Researcher: The target is a tRNA-specific adenosine deaminase from Bacillota: MHFSDEQNENFMQMALDQAKIAQSYGEVPIGCTIIDNRTSEIISVGYNEREETQNAIKHAEIIAIENACAKIGSWRLEHMSLYVTLEPCPMCAGAIINSRVEEVIFGAYDPKAGSVGSINNLFEETKYNHQPDFVGGILADDSASLLQNFFREIRRKK

The starting minibinder is: QNEYARRFNKLSPKDQKKYGREYRILRDFLRWARRKLARGGKLSKERKRFYEERKREFEEALAPVQ

Computed backbone of the complex, before any changes:
């Protein structure tokens, strides 16, 4: 836990802004931002791009991790905090572990695919080489509302 | 903290599977909060509300039938 509750909410709002960009492109509205813990600098952002790219792994977290690594020229995202509007799925939790992200802050919990509390918690597995710190439920109502509105809208067009 | 683990562990295997998510979320929050308080931090009103809601959801799973 590197940032205050107020800072966590501010950075989560930046991730929500990314989620709204995804929504504007017809994507599931999930957004992510990565912050340097030492400088409070925004290193990267990402939003869900599965439909645009027709690529199942192009989740907000994967995009943000790729962009962060490219920006700093390293696969190691040590001393970084990752903010994502929805609880990471197994794939993204694995990517977060592999990139050595120090802390994960997430919004809404995901009962269907969440691997940081809902189905299981991959960050608590001590046999992995890295265990990120984490906190969930930050601006969760805002994140949940975006998702609910999105799925309501696609049902209406059905 | 340890109290919620003891109460969860007393549940039947079926109830543990059914309410495992509520327990994990509450356990994880308490672990996070304990570390924050140990560092001299303070819980915001929003974090306290989150706790009370997660606690209520867990307690409803454990409530005796009246």
């Amino acid at each position: 836990m590197h940032f205050s509750d107020e800072q966590n909410e501010n950075f989560m709002q930046m991730a929500l802004d990314q989620a709204k960009i995804a929504q504007s492109y017809g994507e599931v509205p999930i957004g992510c931002t990565i912050i340097d813990n030492r400088t409070s600098e925004i290193i990267s952002v990402g939003y869900n791009e599965r439909e645009e790219t027709q690529n199942a792994i192009k989740h907000a977290e994967i995009i943000a991790i790729e962009n962060a690594c490219a920006k700093i020229g390293s696969w190691r995202l040590e001393h970084m905090s990752l903010y994502v509007t929805l609880e990471p799925c197994p794939m993204c939790a694995g990517a977060i572990i592999n990139s050595r992200v120090e802390e994960v802050i997430f919004g809404a919990y995901d009962p269907k695919a969440g691997s940081v509390g809902s189905i299981n918690n991959l960050f608590e597995e001590t046999k992995y080489n890295h265990q990120p710190d984490f906190v969930g439920g930050i601006l969760a109502d805002d994140s949940a509302s975006l998702l609910q509105n999105f799925f309501r809208e696609i049902r209406r067009k059905k | 903290q340890n109290e919620y683990a003891r109460r969860f562990n007393k549940l039947s295997p079926k109830d543990q599977k059914k309410y495992g998510r509520e327990y994990r979320i509450l356990r994880d929050f308490l672990r996070w909060a304990r570390r924050k308080l140990a560092r001299g931090g303070k819980l915001s009103k929003e974090r306290k509300r989150f706790y009370e809601e997660r606690k209520r959801e867990f307690e409803e799973a454990l409530a005796p039938v009246q």

Where do they meet?

Modeller: The binder's second and third helices cover the target's N-terminus, the strand from Asp133 to Gly136, and loops around Tyr109 and Ser118. Acidic target residues, including Asp5, Glu9 and Glu124, dot this surface. Every structure and binding effect here is inferred by computation, not observed.

Researcher: What does the first substitution, G41E, do?

Modeller: Predicted affinity rises, making this the baseline. Neither Gly41 nor Glu41, in a binder loop, keeps steady contact with the target, so contacts leave the gain unexplained.

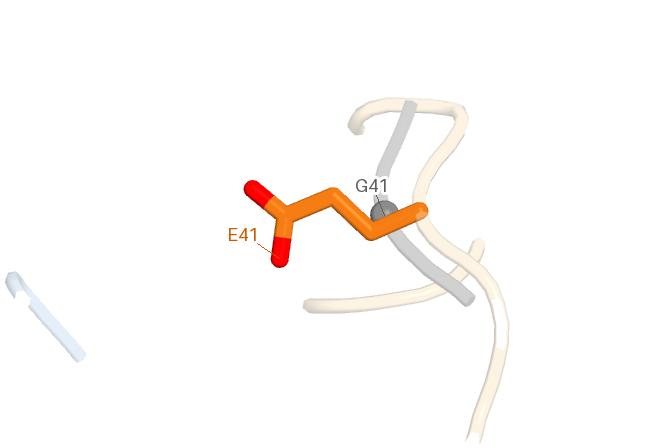
G41E, with no target residue near enough to draw; close-ups show old side chains in gray, new ones in orange and target residues in blue. Each close-up shows one of several predicted models, with close polar atoms joined by dashes; the text goes by what most predictions agree on, which may be fewer bonds.

Researcher: And R35F, in helix 2?

Modeller: Predicted affinity falls. Phenylalanine still rests against the target's Met1 but cannot replace Arg35's salt bridge to Asp133, the likely cost. The binder's Arg31 also loses its bridge to Glu124, while Lys36 and Arg39 stop packing against Met1.

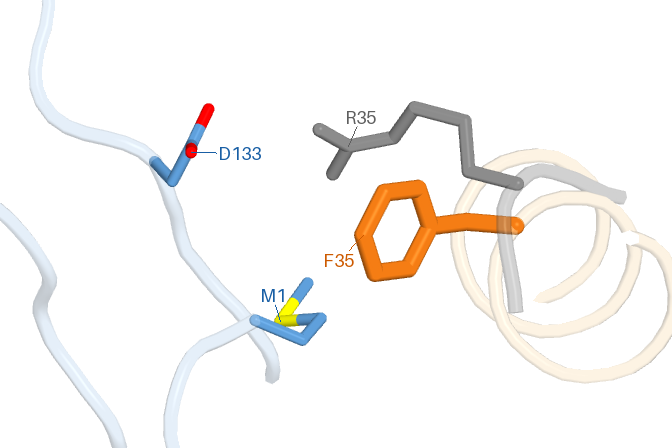
R35F with target residues Met1 and Asp133.

Researcher: What about W32Y with P64A?

Modeller: Predicted affinity holds level, so the baseline stays. In helix 2, Tyr32 keeps tryptophan's packing against the target's Met1 and Val135 and adds a hydrogen bond to Asp5. The binder's Arg47 gains contact with Asp5 while Lys36 loses Met1, perhaps an even trade. Position 64, in helix 3, has no lasting contact either way.

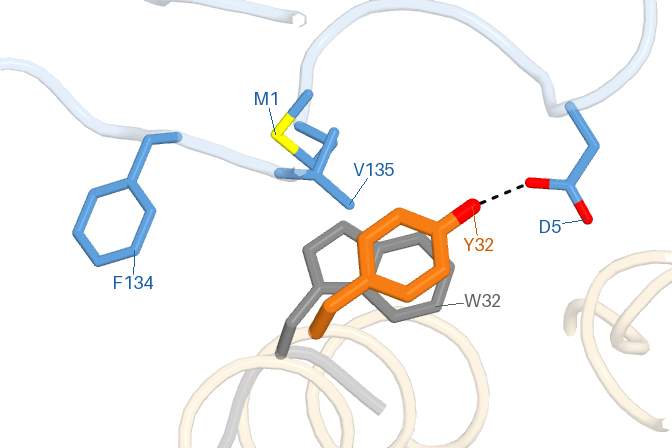
W32Y with target residues Met1, Asp5, Phe134 and Val135.

Researcher: Next, I25V and R39T, both in helix 2?

Modeller: Predicted affinity falls sharply, and no reliable binding arrangement emerges. In the baseline, Ile25 leans on the target's Tyr109, and Arg39 lies against Met1 and hydrogen-bonds to its backbone. Shorter side chains may not reach, but either substitution could be responsible.

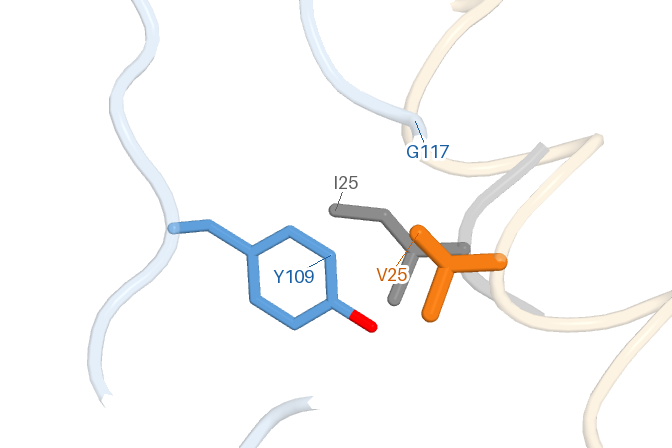
I25V overlaid on the earlier pose, with target residues Tyr109 and Gly117.

Researcher: Does K14E matter?

Modeller: Predicted affinity is essentially unchanged, and the baseline stands. This helix 2 position has no persistent target contact before or after, which probably explains why it tolerates a charge reversal.

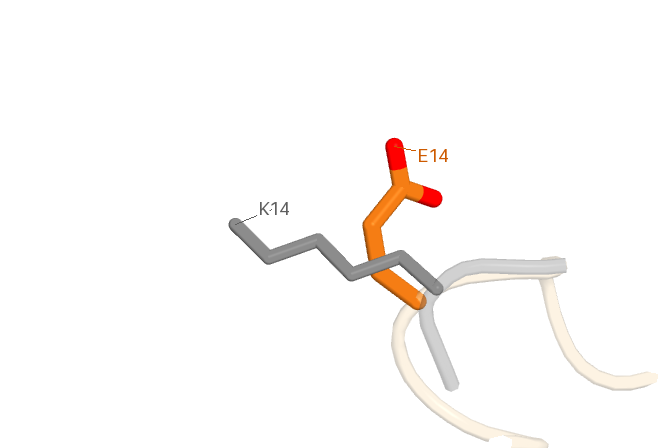
K14E, with no target residue close enough to show.

Researcher: How does S44D fare?

Modeller: There is a steep fall in predicted affinity, and the complex cannot be modelled with confidence. Ser44, in the binder's loop, nestles against the target's Asp5, hydrogen-bonding through both backbone and side chain. Aspartate probably suffers from being larger, lacking the donor hydroxyl and bringing negative charge to an acidic patch.

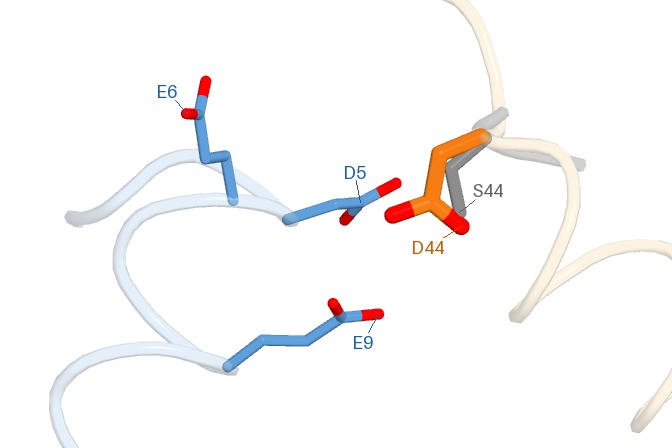
S44D overlaid on the earlier pose, with target residues Asp5, Glu6 and Glu9.

Researcher: And E46D, in helix 3?

Modeller: Predicted affinity rises, and Asp46 joins Glu41 in the baseline. It remains near the like-charged target Glu9, but now touches Leu139 and hydrogen-bonds to its backbone, suggesting that the shorter side chain fits better. Elsewhere, the binder's Lys36 gains a hydrogen bond to the Phe3 backbone and Ser44 one to Glu9, while Arg24 loses its bond to Ile119.

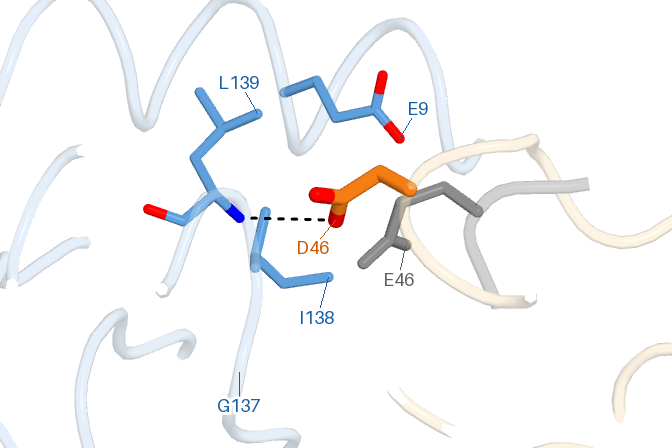
E46D with target residues Glu9, Gly137, Ile138 and Leu139.

Researcher: What happens with R35Q plus S44R?

Modeller: Predicted affinity falls a long way, leaving no trustworthy pose. Glutamine cannot form Arg35's salt bridge with the target's Asp133, and arginine may be too bulky for Ser44's place beside Asp5 and Glu9, despite its complementary charge. Both positions have proved sensitive alone, so both may contribute.

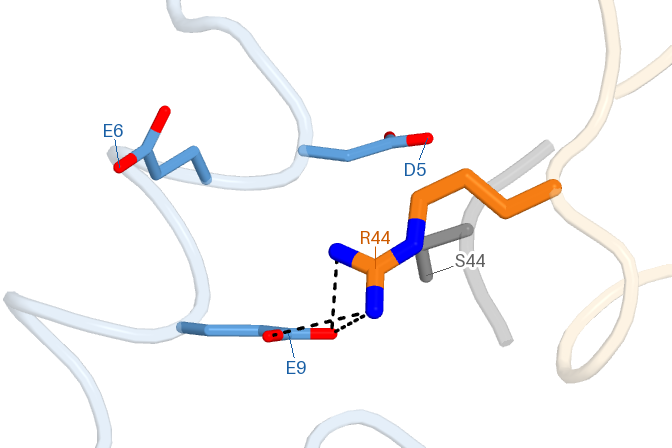
S44R with target residues Asp5, Glu6 and Glu9.

Researcher: R27Y with K36R, in helix 2?

Modeller: This pair brings a large fall in predicted affinity. Tyr27 gives up arginine's salt bridge to the target's Glu124. Arg36 keeps lysine's bridge to Asp5 but loses Met1 and the Phe3 backbone. New packing of the binder's Arg24 against Gly117 apparently cannot compensate, though the blame cannot be divided.

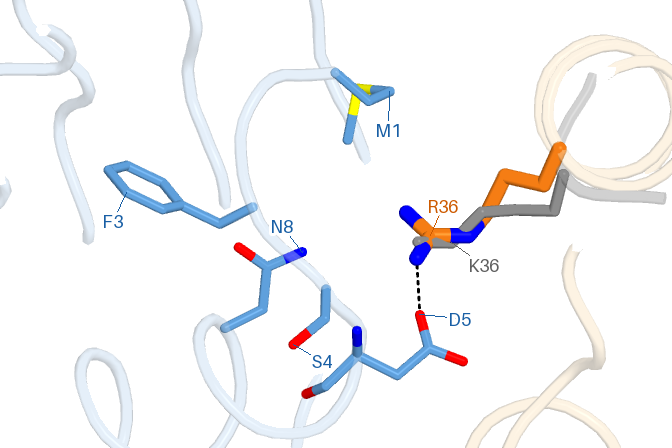
K36R with target residues Met1, Phe3, Ser4, Asp5 and Asn8.

Researcher: And R21Q with L43M?

Modeller: Predicted affinity falls heavily. Arg21, in helix 2, packs against the target's Pro111 and Ser118 and hydrogen-bonds to Ser118. Gln21 retains the packing and bonds to both backbones, while loop position 43 only grazes Asp5 before and after. Lys36 in the binder loses its bond to Phe3. These shifts hardly explain so large a drop; the missing positive charge may matter.

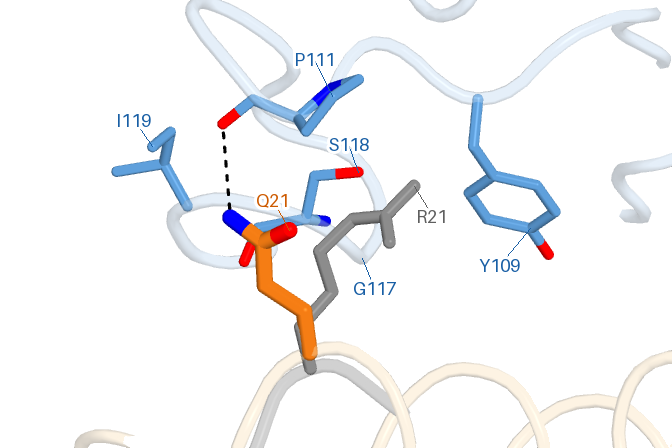
R21Q with target residues Tyr109, Pro111, Gly117, Ser118 and Ile119.

Researcher: What about R21H and K36D?

Modeller: Predicted affinity falls steeply, with no dependable placement of the binder. Histidine lacks Arg21's reach across the target's Pro111 and Ser118, and Asp36 would put a repelling charge where lysine pairs with Asp5. Either could account for it.

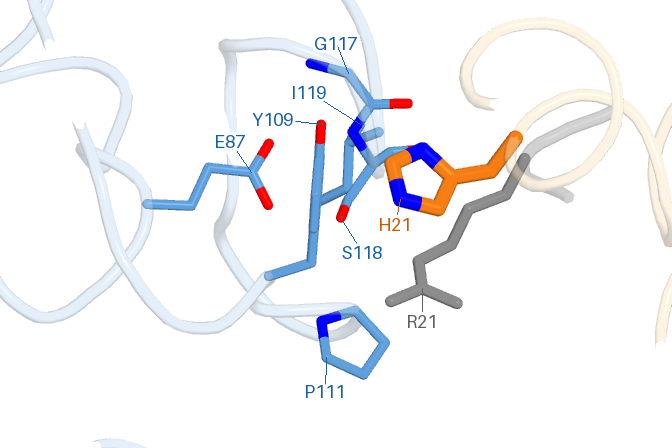
R21H overlaid on the earlier pose, with target residues Glu87, Tyr109, Pro111, Gly117, Ser118 and Ile119.

Researcher: And R21I alone?

Modeller: By itself it makes predicted affinity fall sharply, and the pose becomes uncertain. Isoleucine's side chain cannot hydrogen-bond to the target's Ser118. Since polar glutamine and histidine also appear in poorer designs, this position probably needs arginine's length and charge as well.

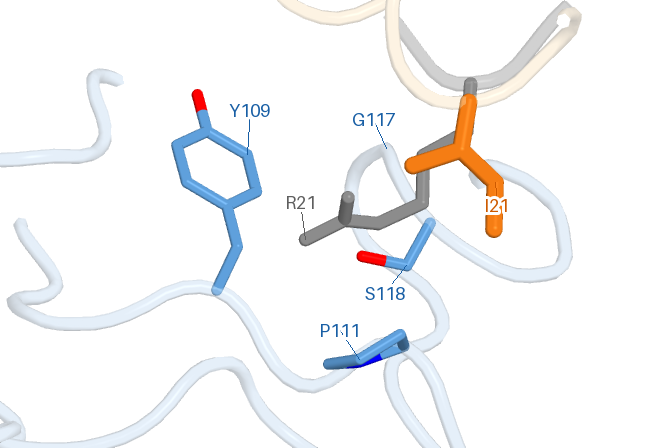
R21I with target residues Tyr109, Pro111, Gly117 and Ser118.

Researcher: Next, D46G with R49V, in helix 3?

Modeller: The fall in predicted affinity is large. Gly46 loses the target's Leu139, and Val49 loses arginine's salt bridge to Asp141; glycine may also loosen the helix. Elsewhere in the binder, Ser44's hydrogen bond moves from Glu9 to Asp5, Lys36 releases Phe3, and Arg24 regains Ile119. The round does not separate the two substitutions.

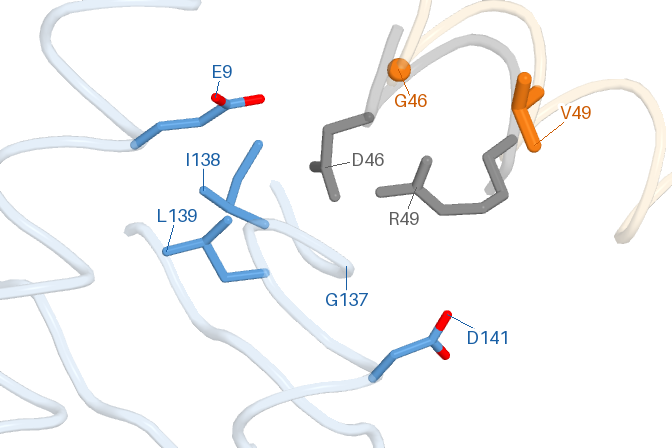
D46G and R49V with target residues Glu9, Gly137, Ile138, Leu139 and Asp141.

Researcher: How about W32Y with L37K?

Modeller: Predicted affinity rises, and both enter the baseline. Tyr32 keeps the target's Met1 and Val135 and swaps tryptophan's packing against Asp5 for a hydrogen bond. Position 37, in helix 2, makes no steady contact, though lysine may suit solvent better than leucine. W32Y made no difference with another partner on an earlier baseline, so neither substitution gets sole credit.

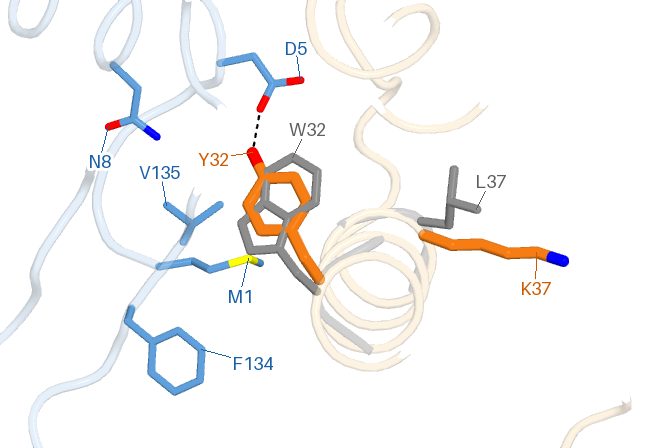
W32Y and L37K with target residues Met1, Asp5, Asn8, Phe134 and Val135.

Researcher: And K42E with P64A?

Modeller: Predicted affinity stays about the same, so neither is kept. Loop position 42 only brushes the target's Asp5 with either charge, and position 64 still has no stable contact. The binder's Asp46 stops packing against Glu9, at no evident cost.

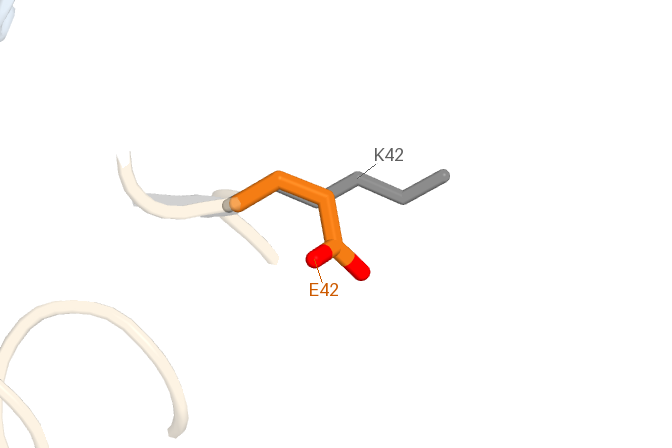
K42E, with no target residue near enough to draw.

Researcher: What does R47Q do?

Modeller: Predicted affinity falls markedly, and no convincing complex forms. From helix 3, Arg47 lies against the target's Asp5 and Ile138 and hydrogen-bonds to the Gly136 backbone. Shorter, neutral glutamine probably cannot span these parts of the site.

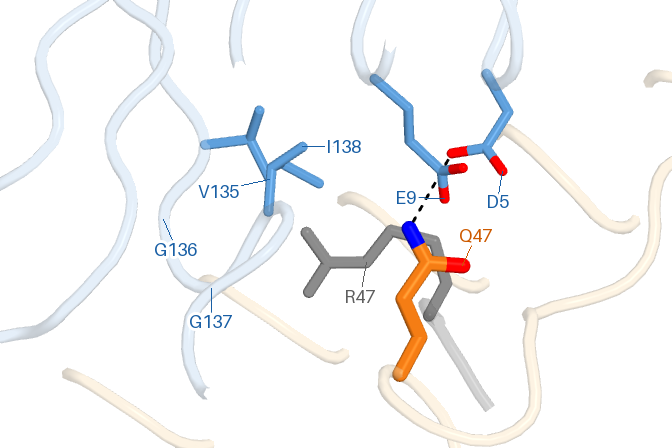
R47Q with target residues Asp5, Glu9, Val135, Gly136, Gly137 and Ile138.

Researcher: And R21L with R24D?

Modeller: Predicted affinity falls far below the baseline, without a credible pose. Leucine removes Arg21's hydrogen-bonding group. Arg24, also in helix 2, bonds to the target backbone at Gly117, Ser118 and Ile119, presumably through carbonyl oxygens that aspartate would repel. Replacing Arg21 is costly alone, so Arg24's share is unknown.

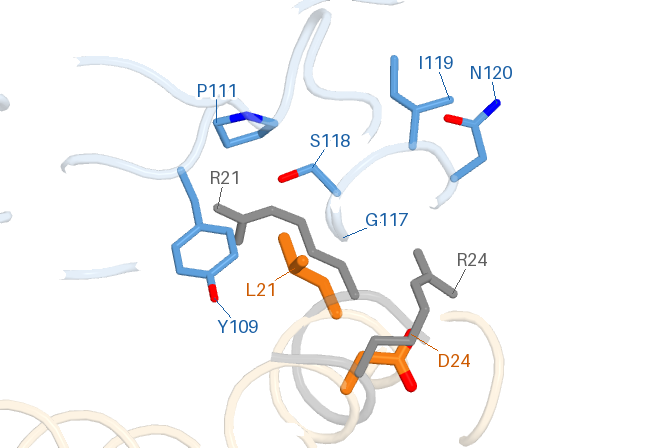
R21L and R24D with target residues Tyr109, Pro111, Gly117, Ser118, Ile119 and Asn120.

Researcher: Which design comes out best?

Modeller: The one carrying W32Y, L37K, G41E and E46D, with a confidently modelled interface and predicted affinity far above the start: QNEYARRFNKLSPKDQKKYGREYRILRDFLRYARRKKARGEKLSKDRKRFYEERKREFEEALAPVQ

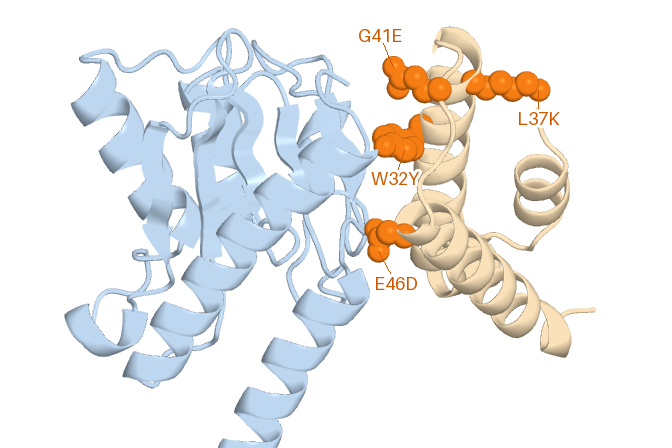
The final complex, with the target pale blue, the binder pale orange and side chains that differ from the start as orange spheres.

Researcher: So what does this target want from a binder?

Modeller: The predictions favor long, positive side chains that reach its carboxylates and exposed backbone. Single substitutions support the binder's Arg21 at the Ser118 loop, Arg35 at Asp133 and Arg47 at Gly136. They also support small, hydrogen-bonding Ser44 beside the target's Asp5 and Glu9, and aspartate over glutamate at 46, against Leu139.

Evidence from paired substitutions is less certain, but favors keeping the binder's Arg24, Arg27, Lys36, Arg39 and Arg49 for polar contacts, Ile25 against the target's Tyr109, and an aromatic at 32 over its Met1 and Val135. Glu41 and the Tyr32–Lys37 pair also improve predicted affinity.

The predictions argue against shortening or neutralizing the interface arginines, enlarging Ser44, or putting acids at 36 or 44, facing the target's Asp5. Binder positions 14, 42 and 64 appear tolerant.